# Substitutions in a minibinder designed against a YdhG-like protein

The target is a YdhG-like domain-containing protein from Chloroflexota.

Target sequence: MRQSETMLPRKPALSIQPEDILAGHQPAVQKLAEELRTLIHKMVPEAVEKAYPHWHGIGYSHPAVGYYCAIFPHDEFVKLGFEFGVLLADPGDLLEGEGKQVRYVTIRNRRQIHSRALKNLLLAAVSLPEKREVRLSMIQGIQQAAFEK

Starting binder sequence: MEEEEEKEIARLLYKLIYLFEEKGMSMEKLEEYLEEVAPEEELSEEIIPRVFKMLPEYLFYGDEAVEEFLEEMAE

Predicted structure:
């Protein structure tokens, strides 16, 4: 047994691929997730894709804003999460969620993936202020307004 | 034993929420944080999956039951 191979198993997260996140799911869910992966790369060619086993998701980072969205497969649907979703303009009323910061879209069919509204959300997410401190300050303003009510 | 395990879950869950909300750490960085510190703190393999069942309920959905759990374990 080689020592380098022994050390490699101690860090399996670097070997986990998006396909491993999807592998246990129904074919329909895998297909939705694969189409979302294609859309994200088409809309944001600079996106860096990585699997996140603890979250059970496929995450995306952009050189300017960092980590910004992720695909979370479920039994019968896929959630597309936006880390700063509360800051995104949402004229299509697609975003769901009650948390302080994160929002998501529940994807159940291919028609949703092809919508202009979803494509606009993906572009908006990478157009947020580059510095996280600015984005976090904007969220604090939202929380302060809610508290005063 | 079960009570001690629940307290360990609550401590980790609280820490991750703190890192996310107060220190502004991304969800990506929370995953990396756990990969770096879990061996050093000897976190049980059973604790992390249970925390990651509760963490999205709080962060995505604003689930009040998670808040109640954290308050009870702090007592």
């Amino acid at each position: 047994m080689r020592q380098s191979e022994t050390m490699l198993p101690r860090k399996p997260a670097l070997s986990i691929q998006p396909e491993d996140i999807l592998a246990g799911h129904q074919p329909a869910v895998q297909k939705l997730a694969e189409e979302l992966r294609t859309l994200i790369h088409k809309m944001v060619p600079e996106a860096v894709e990585k699997a996140y086993p603890h979250w059970h998701g496929i995450g995306y980072s952009h050189p300017a804003v960092g980590y910004y969205c992720a695909i979370f497969p479920h039994d019968e649907f896929v959630k597309l999460g936006f880390e700063f979703g509360v800051l995104l303009a949402d004229p299509g009323d697609l975003l769901e969620g009650e948390g302080k910061q994160v929002r998501y879209v529940t994807i159940r069919n291919r028609r949703q993936i092809h919508s202009r509204a979803l494509k606009n959300l993906l572009l908006a997410a990478v157009s947020l202020p580059e510095k996280r401190e600015v984005r976090l300050s904007m969220i604090q303003g939202i929380q302060q307004a809610a508290f005063e009510k | 034993m079960e009570e001690e395990e629940e307290k360990e879950i609550a401590r980790l869950l609280y820490k991750l929420i703190y890192l996310f909300e107060e220190k502004g750490m991304s969800m990506e960085k929370l995953e990396e944080y756990l990969e770096e510190v879990a061996p050093e703190e000897e976190l049980s393999e059973e604790i992390i999956p249970r925390v990651f069942k509760m963490l999205p309920e709080y962060l995505f959905y604003g689930d009040e039951a998670v808040e109640e759990f954290l308050e009870e374990m702090a007592e």

Every structure and binding outcome described here is computed, not measured.

## Step 1. Positions 31 and 34

Changing glutamate 31 to valine and leucine 34 to asparagine, both in the binder's second helix, gives a large predicted loss in affinity. Glu31 hydrogen-bonds to the backbone of target His54 and Trp55; valine cannot, and also loses touch with target Tyr52 and Pro53. Asn34 only grazes His54, against which leucine packs. Either substitution could be responsible.

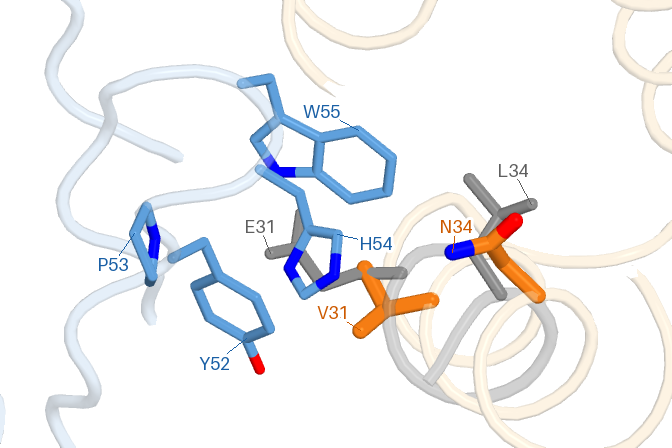
Glutamate 31 to valine and leucine 34 to asparagine beside target Tyr52, Pro53, His54 and Trp55, with old side chains gray, new ones orange and target residues blue. Throughout, dashed lines are the polar contacts of just the one model drawn; the discussion ignores those that don't recur across predictions.

## Step 2. Position 52

With phenylalanine 52 to methionine, in the third helix, predicted recognition of the target improves over the incumbent, the best design so far. Both side chains pack against target His54 and Trp55, so the contacts do not explain the gain, though flexible methionine may fit those rings better. Met52 is carried forward.

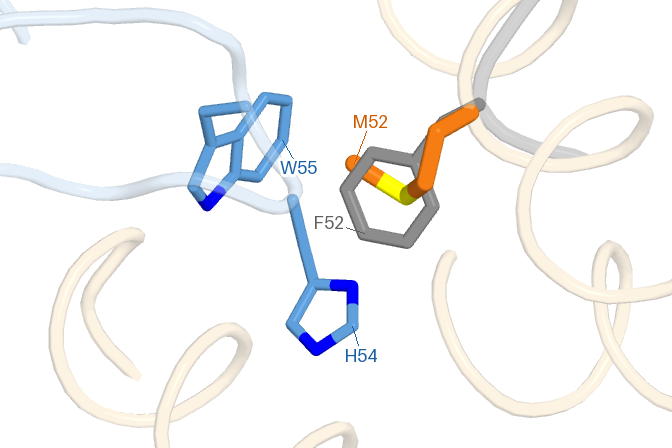
Phenylalanine 52 to methionine beside target His54 and Trp55.

## Step 3. Positions 30 and 60

For leucine 30 to aspartate with phenylalanine 60 to tryptophan, predicted binding deteriorates sharply. The variant cannot be placed reliably on the target. In the incumbent, Leu30 lies against target Trp55, and Phe60 against target Phe72, Val102 and Tyr104. A charge at the former site or extra bulk at the latter could be disruptive.

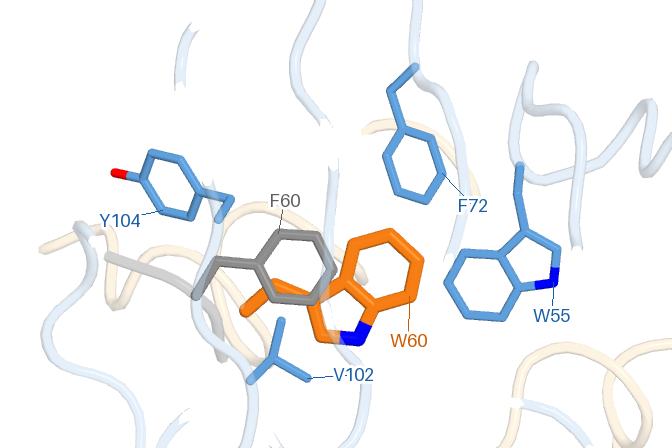
Phenylalanine 60 to tryptophan beside target Trp55, Phe72, Val102 and Tyr104.

## Step 4. Positions 28 and 55

Glutamate 28 to glutamine is evaluated with leucine 55 to asparagine, and the result is a far looser predicted binder. Again, no dependable binding geometry emerges. Glu28 originally rests against target Tyr52 and Tyr67, and Leu55 against target Trp55. Removing the charge or the nonpolar cover on the tryptophan may be the cause.

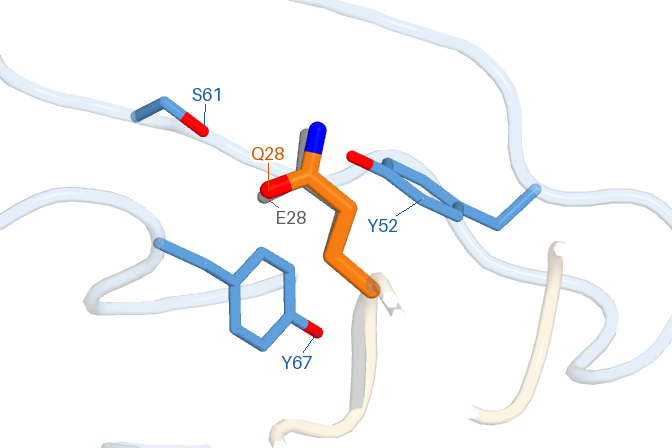
Glutamate 28 to glutamine beside target Tyr52, Ser61 and Tyr67.

## Step 5. Positions 31 and 35

The variant combining glutamate 31 to histidine and glutamate 35 to aspartate shows a predicted gain in affinity. His31 packs along target Tyr52 through Trp55, keeping the hydrogen bond to the His54 backbone but not that to Trp55. Position 35 trades a backbone hydrogen bond with target Arg10 for a hydrogen bond to His54. Closer engagement of this helical segment plausibly helps, although neither substitution is isolated. Both are retained.

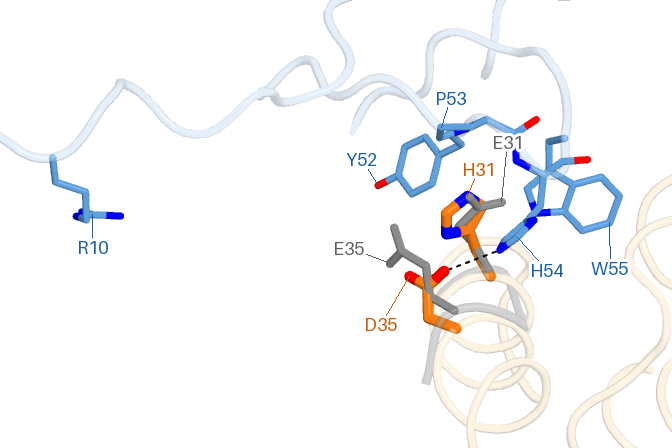
Glutamate 31 to histidine and glutamate 35 to aspartate with target Arg10, Tyr52, His54 and Trp55.

## Step 6. Position 20

With phenylalanine 20 to tyrosine, in the first helix, predicted recognition is poorer than in the incumbent. The ring still packs against target Gln101 and adds a hydrogen bond to it, while binder Tyr61 loses its hydrogen bond to target Tyr104. The new bond may not repay the cost of stripping water from a hydroxyl.

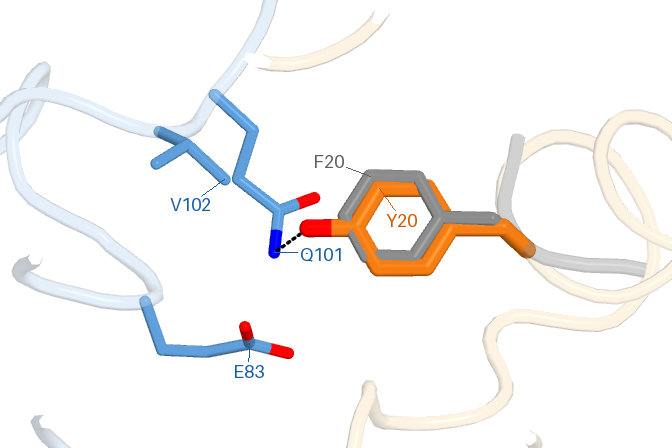
Phenylalanine 20 to tyrosine beside target Glu83, Gln101 and Val102.

## Step 7. Position 61

For tyrosine 61 to aspartate, in the third helix, binding probably improves. Asp61 preserves the packing and hydrogen bond with target Tyr104, but the bond to target Lys79 disappears, as does one between binder Glu28 and target Tyr52. These contacts do not account for the gain; a negative charge near Lys79 may contribute. Asp61 joins the incumbent.

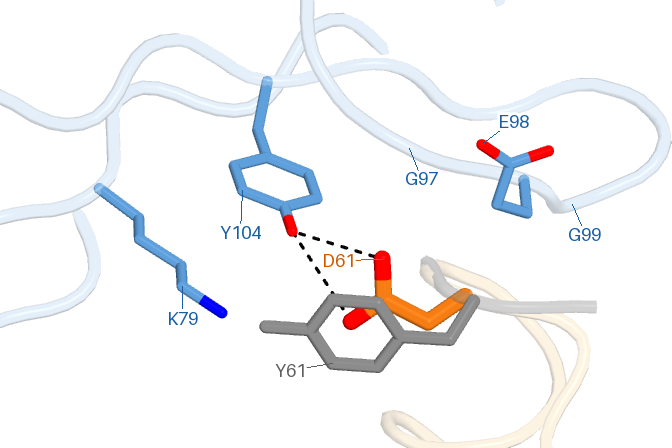
Tyrosine 61 to aspartate beside target Lys79, Glu98 and Tyr104.

## Step 8. Positions 20 and 59

Phenylalanine 20 to tyrosine is evaluated with leucine 59 to glutamine, yielding a much looser predicted binder. Tyr20 keeps target Gln101 but loses Val102. Gln59 packs against target Trp55, whereas leucine only skims Trp55, Gly99, Lys100 and Val102. Elsewhere, binder Met25 and Met27 lose backbone hydrogen bonds to target Arg132 and Glu83, respectively, suggesting a wider disturbance.

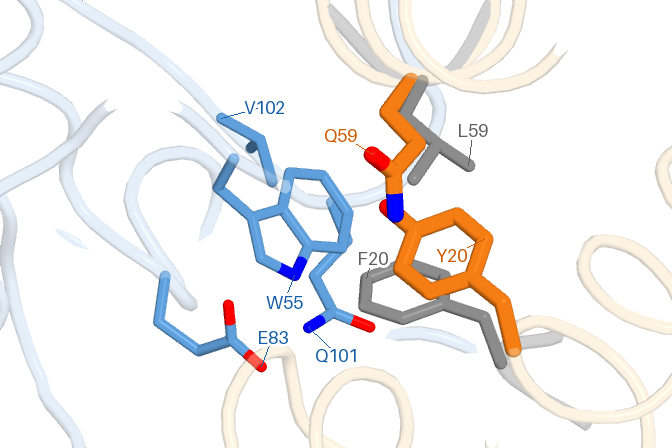
Phenylalanine 20 to tyrosine and leucine 59 to glutamine with target Trp55, Glu83, Gln101 and Val102.

## Step 9. Position 59

Leucine 59 to glutamine alone gives a large predicted loss in affinity, enough to account for the preceding result. Gln59 makes only glancing contact with target Gly99 and Val102, while binder Leu30 and Leu55 come away from target Trp55, and Met27 stops packing against target Glu83. Leu59 probably supports the surrounding hydrophobic cluster in a way that a polar amide cannot.

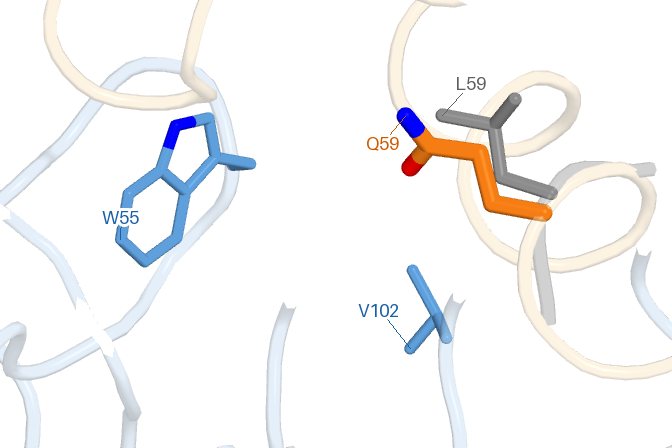
Leucine 59 to glutamine beside target Trp55 and Val102.

## Step 10. Positions 48 and 59

With isoleucine 48 to valine and leucine 59 to glutamine, predicted recognition is far poorer than in the incumbent. Val48 gives up a marginal contact with target His54. Gln59 now packs against target Val102, but binder Met27 again loses its packing on target Glu83. The glutamine is the likely cause, given its effect alone.

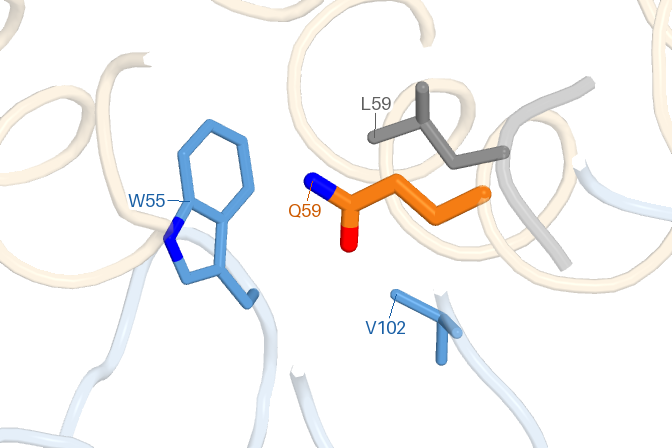
Leucine 59 to glutamine with target Trp55 and Val102.

## Step 11. Position 56

For proline 56 to lysine, binding probably persists about unchanged. Lysine maintains the packing against target Trp55, hydrogen-bonds to its backbone and reaches target Phe72. The cost of immobilizing a long, charged side chain may offset these additions. The incumbent keeps Pro56.

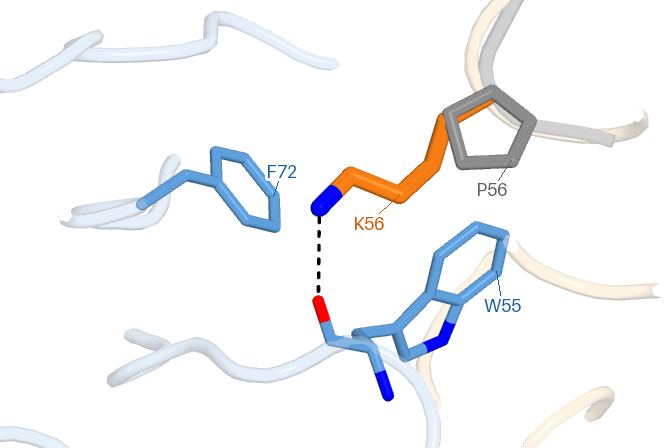
Proline 56 to lysine beside target Trp55 and Phe72.

## Step 12. Position 60

Phenylalanine 60 to valine produces a looser predicted binder than the incumbent. Backbone hydrogen bonds to target Glu98 and Gly99 survive, as does packing against Val102 and Tyr104. However, valine falls short of target Phe72, and neighboring binder Asp61 loses Tyr104. The smaller side chain apparently underfills this aromatic site.

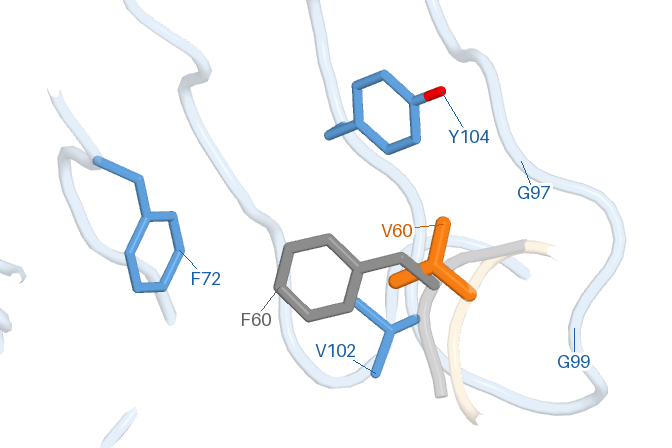
Phenylalanine 60 to valine beside target Phe72, Gly99, Val102 and Tyr104.

## Step 13. Position 52

Methionine 52 to isoleucine brings a large predicted loss in affinity. Target His54 and Trp55 remain its partners, and the loss of binder Met25's backbone bond to target Arg132 offers little explanation. Unlike methionine and phenylalanine, isoleucine branches next to the backbone, which may crowd the site.

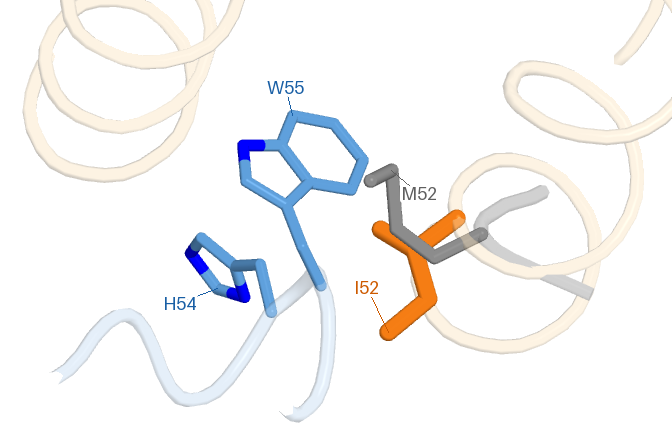
Methionine 52 to isoleucine beside target His54 and Trp55.

## Step 14. Position 28

With glutamate 28 to lysine, predicted recognition falls far below the incumbent's. The binder adopts a different pose, in which Lys28 has no stable partner in place of target Tyr52 and Tyr67. An acidic side chain may be needed here, consistent with the glutamine-containing variant of step 4.

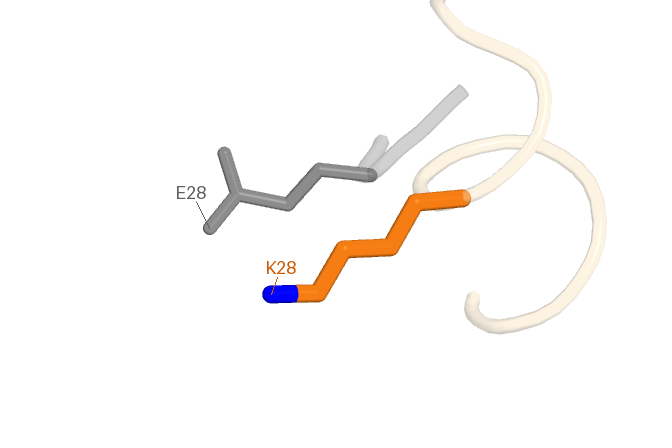
Glutamate 28 to lysine, with the old binder laid onto the new pose and no target residue close enough to draw.

## Step 15. Position 31

For histidine 31 to tryptophan, predicted binding deteriorates greatly. The larger ring reaches target Tyr67 and Phe72 but abandons Pro53 and His54, including the hydrogen bond. Binder Leu34 and Met52 also lose His54. Tryptophan seems too bulky and, like valine, makes no hydrogen bond to the target backbone.

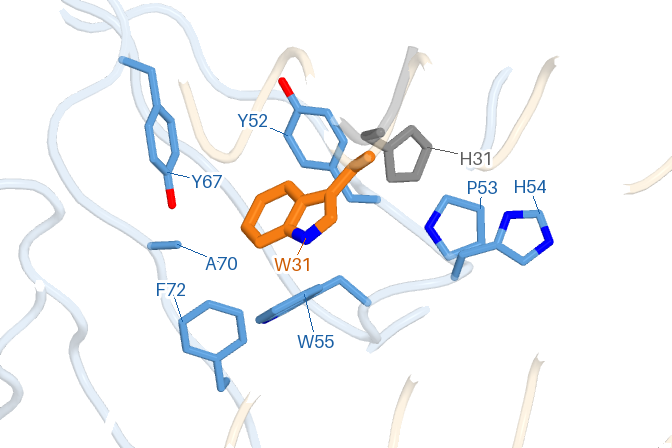
Histidine 31 to tryptophan beside target Pro53, His54, Trp55, Tyr67 and Phe72.

## Step 16. Positions 29 and 48

Lysine 29 to glutamate is evaluated with isoleucine 48 to valine, and the result is about as tight a predicted binder as the incumbent. Position 29 has no lasting target contact in either form, and both residues at 48 merely brush target His54. Both sites appear peripheral, and neither substitution is kept.

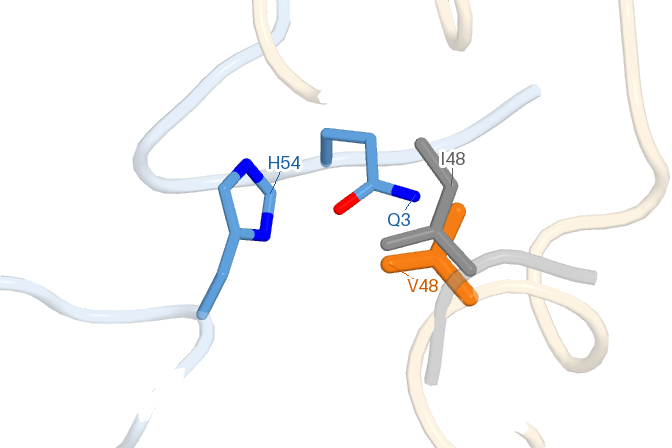
Isoleucine 48 to valine with target Gln3 and His54.

## The resulting design

The best design carries Met52, His31, Asp35 and Asp61. It has a confidently modelled interface and is predicted to bind far better than the starting sequence.

Final binder sequence: MEEEEEKEIARLLYKLIYLFEEKGMSMEKLHEYLDEVAPEEELSEEIIPRVMKMLPEYLFDGDEAVEEFLEEMAE

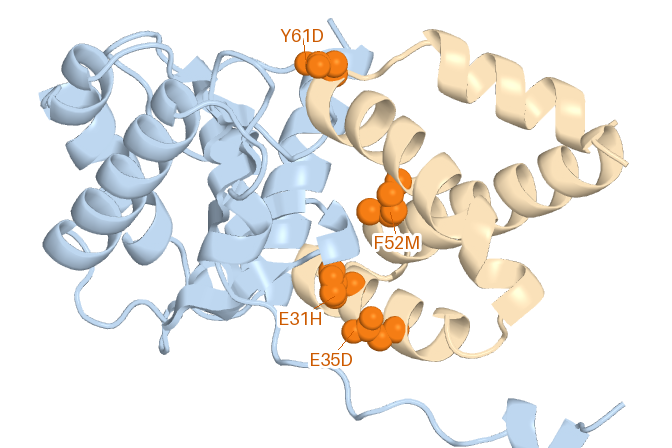
The final complex, with the target pale blue, the binder pale orange and side chains that differ from the start as orange spheres.

## What the predictions favor

The interface centers on target His54 and Trp55. The predictions favor surrounding them with nonpolar binder side chains: Met27, Leu30, Leu34, Leu55 and Met52, the last preferred over phenylalanine and especially isoleucine. Leu59 matters despite its slight direct contact. Position 31 suits a medium-sized hydrogen-bonding residue, with histidine alongside Asp35 the best combination tested.

Elsewhere, the models favor Glu28 against target Tyr52 and Tyr67, Phe20 against Gln101 and Val102, Phe60 against Phe72, Val102 and Tyr104, and Asp61 beside Tyr104. Binder positions 29, 48 and 56 tolerate the substitutions tried.

The predictions argue against polar residues in the hydrophobic cluster, a positive charge at 28, excess bulk at 31, a small side chain at 60 and a hydroxyl on the ring at 20. An added hydrogen bond does not by itself ensure better predicted binding.